# Mutating a minibinder against a tail assembly chaperone

The target is a tail assembly chaperone.

Target sequence: MDADDAAAAAAEREALNKAVVTLEWKGQTFTLPKRRGRWPTKAAREFARGNHLEGIAVILGDEAYARLEELCPVVDDLNEFADYAGEKIQSECVS

Starting binder sequence: SVIKKLEKLSKQMQAVDKRIEAEEAKNGKPSEKSKKEFKKIANEISKTIKKHGKEVSVEKKLYLYLQYIPPNNN

Predicted complex (target, then binder):
Amino acid sequence: MDADDAAAAAAEREALNKAVVTLEWKGQTFTLPKRRGRWPTKAAREFARGNHLEGIAVILGDEAYARLEELCPVVDDLNEFADYAGEKIQSECVS
Amino acid sequence: SVIKKLEKLSKQMQAVDKRIEAEEAKNGKPSEKSKKEFKKIANEISKTIKKHGKEVSVEKKLYLYLQYIPPNNN
Repeated sequence: MDADDAAAAAAEREALNKAVVTLEWKGQTFTLPKRRGRWPTKAAREFARGNHLEGIAVILGDEAYARLEELCPVVDDLNEFADYAGEKIQSECVS
Repeated sequence: SVIKKLEKLSKQMQAVDKRIEAEEAKNGKPSEKSKKEFKKIANEISKTIKKHGKEVSVEKKLYLYLQYIPPNNN
């Protein structure tokens, strides 16, 4: 592997570390790091404790999570968001 | 049970993720075999949730969906 190939591989890896998944739902935009290794450590801790919503809130950030809560006053609304997010993430995992 | 099936699939996904991380560290990218396995497990989890999602809490469903973010989709 020559130096140009190594530099290209390093640049690609750095771009993946900064990449985000973008979710656009009900006129609002939510982003989260594409690589799980870039998720906050606190989120991983909350998931290990079984506190799934708290972990998600840490990943999205306080401002974005507050916007999500305003869009989802009842559990059915949050379930709609979850289904949208699942479909969006699944489609980006195309084959 | 649905929960037991999803726990098994989630454990399998965690194992594949760990292997992919090692492959990326060693070779710069995941192997094609590991990418196929990741997609297969992700599709099975998705099908299970869609078929039996009423038995899974919304917060657990959302958490499970976040596990499908591919480690490398370039």

All structures and binding effects here are computed rather than measured, and may be mistaken.

1. In the prediction, aspartate in place of the binder's Gln14 appears to compromise binding. The glutamine, in helix 1, has no lasting contact with the target, and the variant cannot be placed reliably, so contacts do not explain the loss. The starting design remains the incumbent, the best so far.

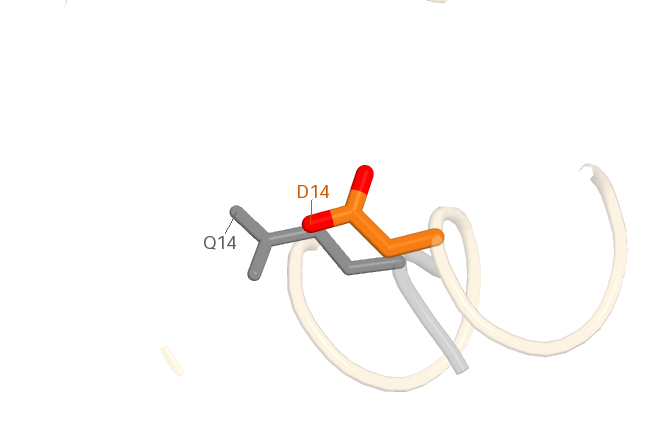
Aspartate in place of Gln14, with the old side chain gray and the new orange; target residues, blue in close-ups, are too distant to appear here. Dashes in these pictures mark polar contacts in a single prediction; the text counts only contacts that most of the models share.

2. Next to the incumbent, the variant with phenylalanine in place of Tyr63 is predicted to bind far better. Both rings, in helix 3, rest against target Phe47 and His52, so local contacts do not explain the gain from removing a hydroxyl. Elsewhere, the binder's Lys39 and Ala42 now meet target Val94, and its Ser46 hydrogen-bonds to target Gln90. Phe63 is carried forward.

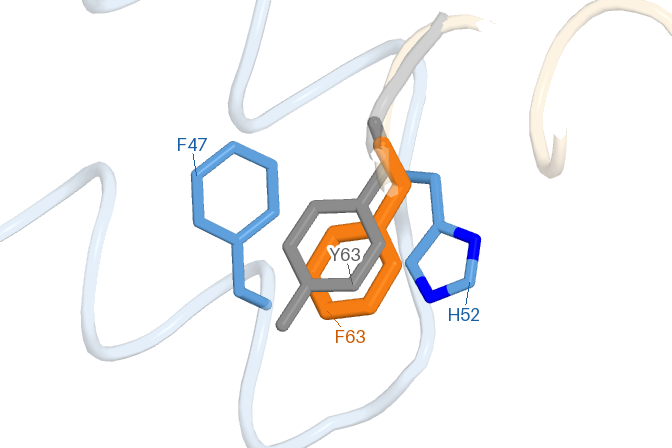
Phenylalanine in place of Tyr63, beside target Phe47 and His52.

3. With glutamate in place of Gln67 and tryptophan in place of Pro70, predicted affinity falls far below the incumbent's. Gln67, in helix 3, only grazes target Arg36 and Trp39, while Pro70, in the following loop, shares a backbone hydrogen bond with that arginine. The variant has no dependable pose. Losing proline's rigidity may unsettle the loop, but either mutation could be responsible, and both are dropped.

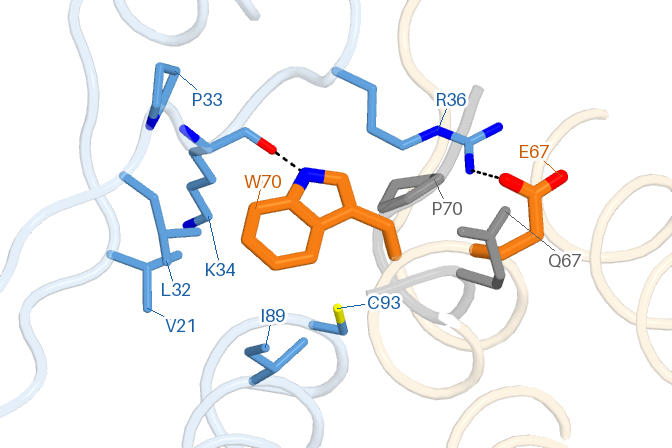
Glutamate in place of Gln67 and tryptophan in place of Pro70, near target Lys34, Arg36 and Cys93.

4. As modelled, glutamine in place of Glu59 together with phenylalanine in place of Leu66 appears to weaken binding severely. In helix 3, Glu59 lies against target His52 and Leu53, and Leu66 nestles among target Leu32, Trp39, Phe47 and Ile56. A ring might overfill this hydrophobic pocket, although the variant's placement is uncertain and the mutations are not separated. Neither is kept.

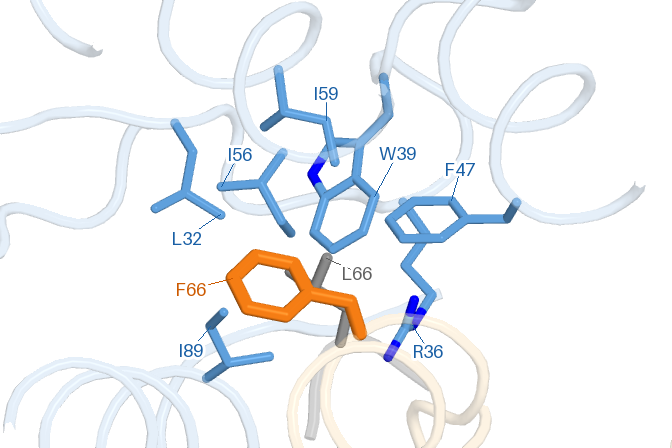
Phenylalanine in place of Leu66, among target Leu32, Trp39, Phe47 and Ile56.

5. Compared with the incumbent, the variant with phenylalanine in place of Tyr68 is expected to bind better. Either ring, in helix 3, contacts target Gln90 and Val94, and the binder's Leu62 now also reaches target Leu78. A less polar ring plausibly suits the valine's hydrocarbon surface. Phe68 is carried forward.

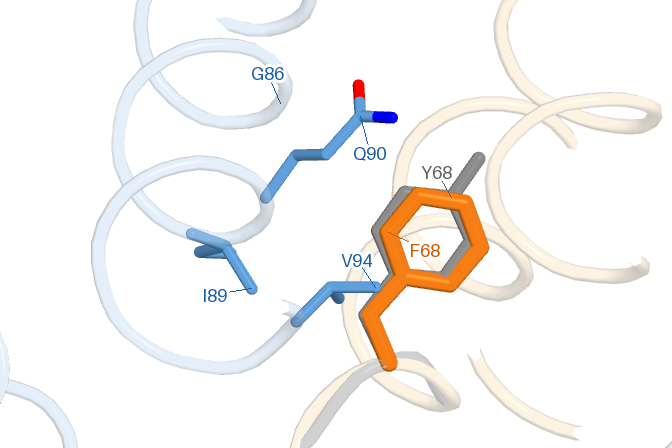
Phenylalanine in place of Tyr68, beside target Gln90 and Val94.

6. With lysine in place of Ser46 and isoleucine in place of Leu62, computed affinity decreases. Lys46, in helix 2, preserves the hydrogen bond to target Gln90 and adds a salt bridge to target Glu87. Ile62, in helix 3, still touches target Ile56, Leu78 and Ala82 but loses Phe81. Its branching near the backbone may cost more in packing than the salt bridge repays. Both mutations are discarded.

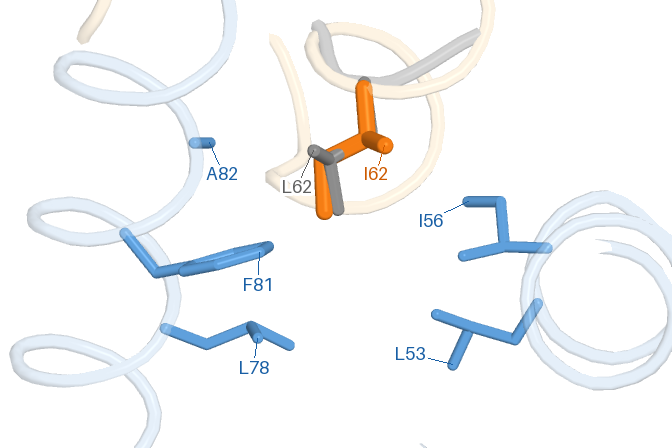
Isoleucine in place of Leu62, among target Ile56, Leu78, Phe81 and Ala82.

7. By the calculation, glutamine in place of Lys39 appears to be neutral. This helix 2 position stays against target Val94 and gains a hydrogen bond to its backbone. The binder's Gln67 also gains one to target Arg36, but its Leu62 and Asn72 lose target Leu78 and Arg35, respectively. These changes may cancel, and Lys39 stays.

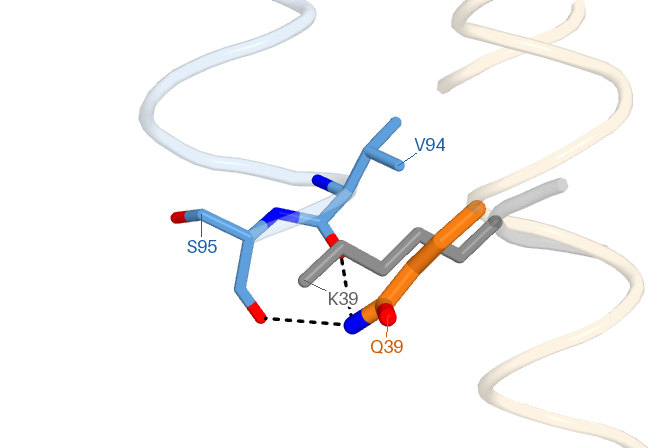
Glutamine in place of Lys39, beside target Val94 and Ser95.

8. Next to the incumbent, the variant with valine in place of Pro71 is predicted to bind about equally well. The loop trades packing against target Arg36 for a backbone hydrogen bond with target Gly37, apparently an even exchange. Pro71 is retained.

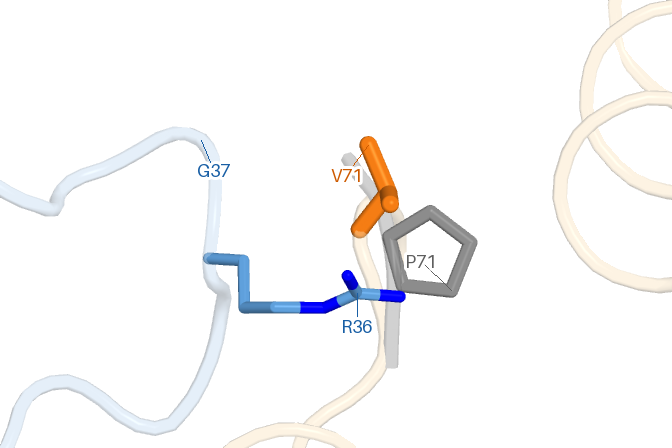
Valine in place of Pro71, beside target Arg36 and Gly37.

9. With tyrosine in place of Phe63, modelled affinity roughly matches the incumbent's. Contacts with target Phe47 and His52 persist. Reversing round 2 thus fails to erase its large gain, which suggests that the hydroxyl's effect depends on the rest of the binder, now carrying Phe68. Phe63 stays.

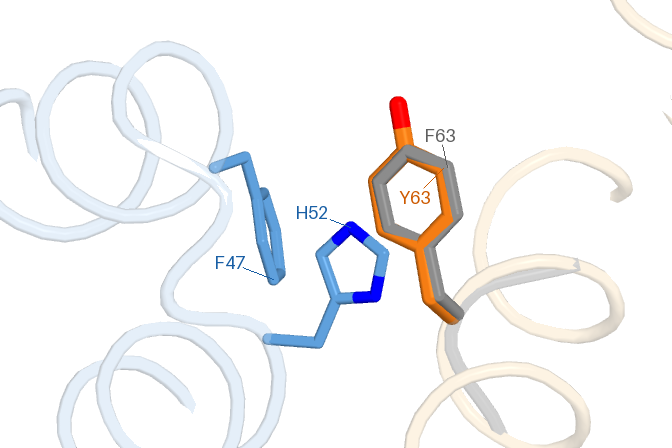
Tyrosine in place of Phe63, beside target Phe47 and His52.

10. In the prediction, histidine in place of Asn73 appears to make little difference. Either loop residue merely brushes target Arg35, so little seems to depend on it, although the binder's Leu62 loses target Leu78. The incumbent stands.

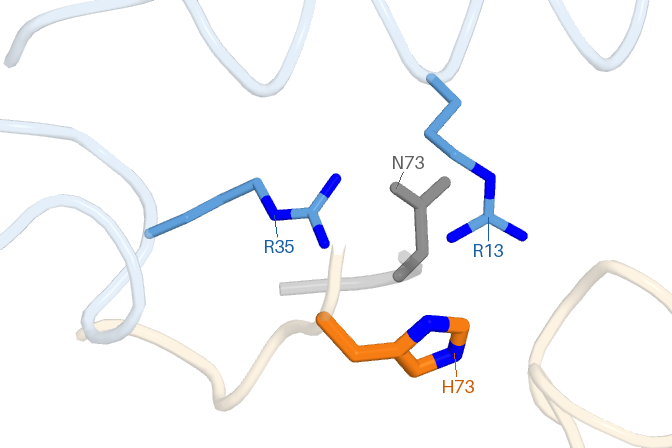
Histidine in place of Asn73, near target Arg13 and Arg35, with the old binder overlaid on the new pose.

11. Beside the incumbent, the variant with serine in place of Lys60 is expected to bind about as well. Both residues, in helix 3, hardly reach target His52, so lysine's length and charge seem dispensable. The mutation is not adopted.

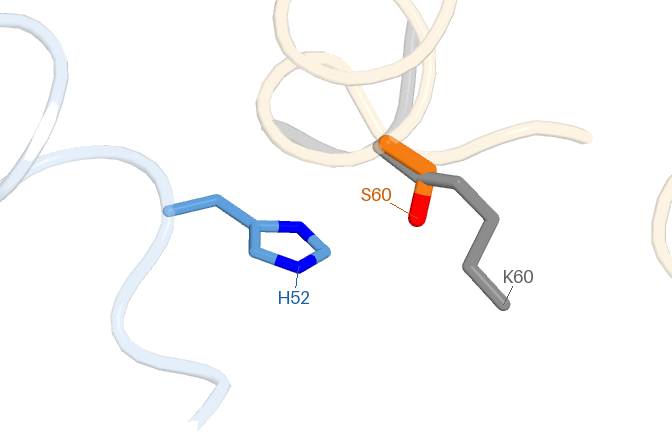
Serine in place of Lys60, near target His52.

12. With arginine in place of Lys50, computed affinity is essentially unchanged. Both offer a positive charge from helix 2, yet neither does more than skim target Glu87. The binder's Leu62 again parts from target Leu78 without evident cost. Lys50 remains.

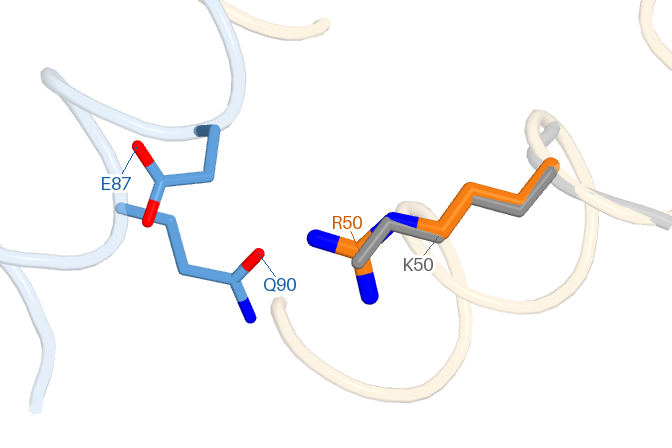
Arginine in place of Lys50, near target Glu87 and Gln90.

13. As modelled, tyrosine in place of Asn43 together with tryptophan in place of Phe63 appears to be neutral. In helix 2, the hydrogen bond from Asn43 to target Gln90 gives way to a glancing contact. Trp63 still meets target Phe47 and His52, suggesting room for a larger ring, though opposing effects could be hidden. Neither is kept.

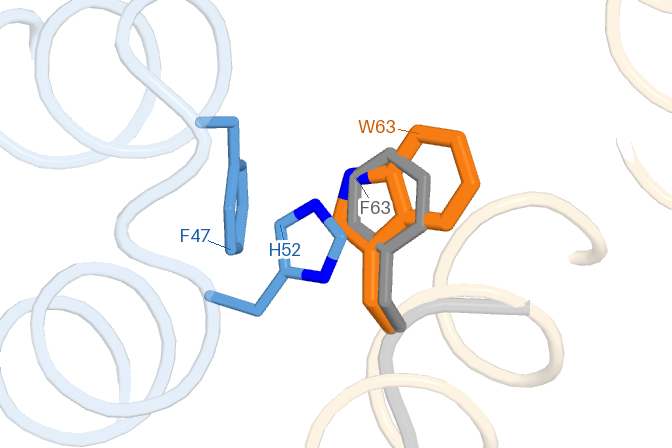
Tryptophan in place of Phe63, beside target Phe47 and His52.

14. Next to the incumbent, the variant with serine in place of Asp17 and aspartate in place of Glu59 is predicted to bind better. In helix 1, a salt bridge to target Arg36 becomes a hydrogen bond from Ser17. That arginine also gains a hydrogen bond with the binder's Gln67 and loses contact with its Pro71. Asp59 still lies against target His52 and Leu53 and adds a hydrogen bond to the histidine, perhaps because the shorter chain positions its carboxylate better. Neither mutation can be credited alone, and both are carried forward.

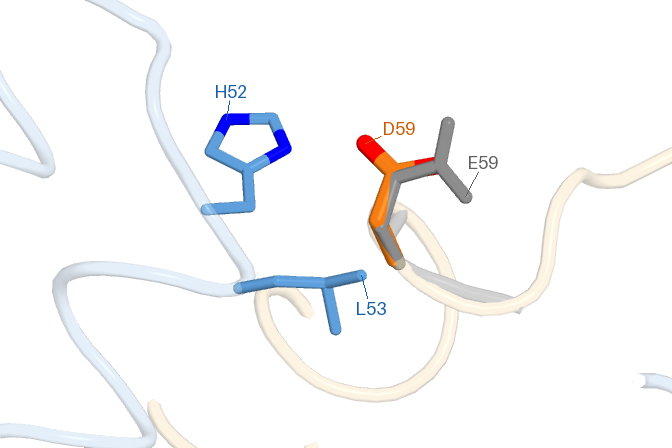
Aspartate in place of Glu59, beside target His52 and Leu53.

15. With leucine in place of Tyr65, predicted affinity drops sharply. The tyrosine, in helix 3, covers target Ala82 and Gly86, whereas leucine reaches only the glycine. Such small residues leave a shallow surface that a broad ring probably covers better. Tyr65 stays.

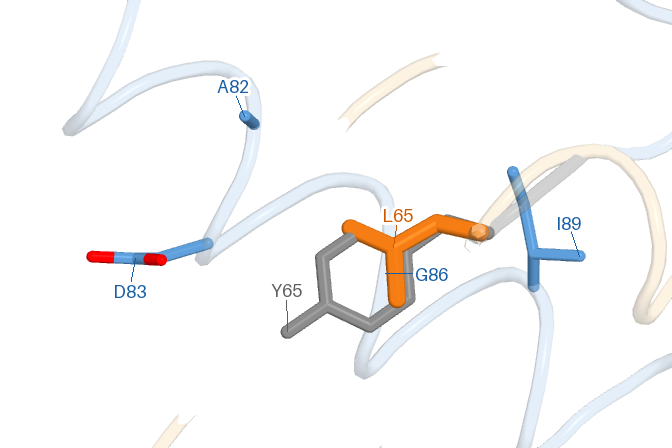
Leucine in place of Tyr65, near target Ala82 and Gly86.

16. By the calculation, histidine in place of Phe38 together with glutamate in place of Asp59 appears to compromise binding. In helix 2, Phe38 lightly touches target Arg36 and Val94, and His38 only the valine. Glu59 keeps its packing but lacks the hydrogen bond to target His52, and the binder's Lys61 loses target Ala82. This fits a preference for aspartate without isolating it. Both mutations are dropped.

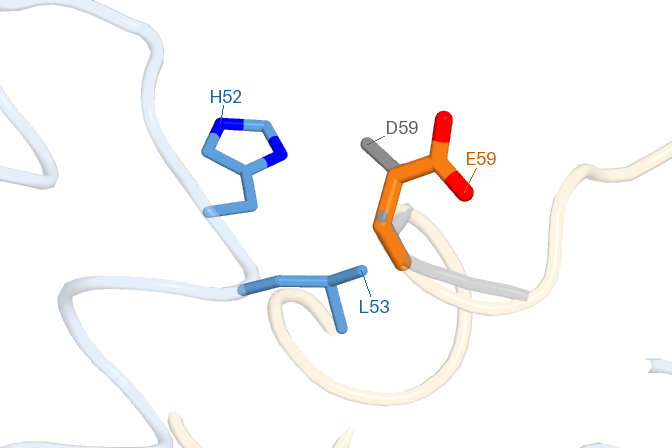
Glutamate in place of Asp59, beside target His52 and Leu53.

17. Compared with the incumbent, the variant with aspartate in place of Pro70 is expected to bind worse. Proline rests on target Cys93 and shares a backbone hydrogen bond with target Arg36. Aspartate, despite its complementary charge, only skirts target Lys34, Arg35 and Arg36. The binder's Tyr65 and Asn72 also lose target Ala82 and Arg35, respectively. Proline may hold the loop in shape, and it is retained.

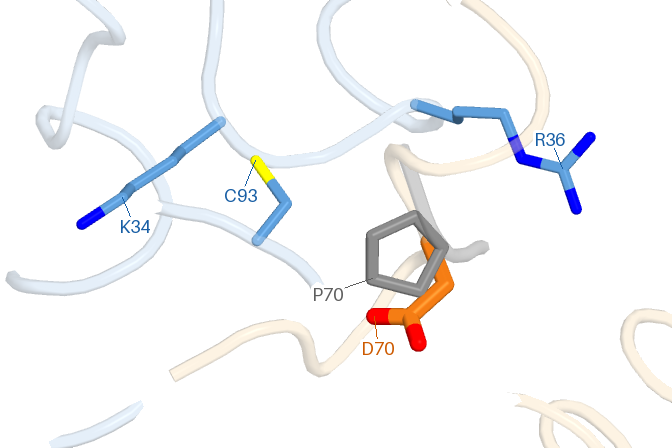
Aspartate in place of Pro70, near target Lys34, Arg36 and Cys93.

The best design comes from round 14 and carries Ser17, Asp59, Phe63 and Phe68. It is predicted to bind far better than the starting design, with a confidently modelled interface.

Final binder sequence: SVIKKLEKLSKQMQAVSKRIEAEEAKNGKPSEKSKKEFKKIANEISKTIKKHGKEVSVDKKLFLYLQFIPPNNN

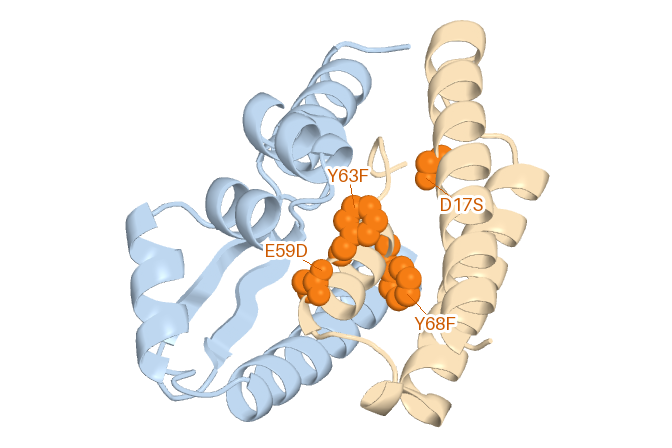
The final complex, with the target pale blue, the binder pale orange and the mutated side chains as orange spheres.

For this target, the predictions favor a hydrophobic face on binder helix 3. Leu62 fits against target Ile56, Leu78, Phe81 and Ala82, and Leu66 against target Leu32, Trp39 and Ile56. Aromatic rings complete the face: Tyr65 over target Ala82 and Gly86, Phe68 beside target Gln90 and Val94, and Phe63 against target Phe47 and His52, where other rings seem tolerated once Phe68 is present.

Around this face, the favored design pairs polar groups: Asp59 with target His52, Lys61 with target Asn79 and Asp83, Asn43 and Ser46 with target Gln90, and Ser17, Gln67 and the Pro70 backbone with target Arg36. The mutations tried at binder positions 39, 50, 60, 71 and 73 bring no predicted gain. The predictions disfavor leucine at binder position 65 and aspartate at 14 or 70. Isoleucine at 62, phenylalanine at 66 and tryptophan at 70 also look best avoided, though that evidence comes only from paired mutations.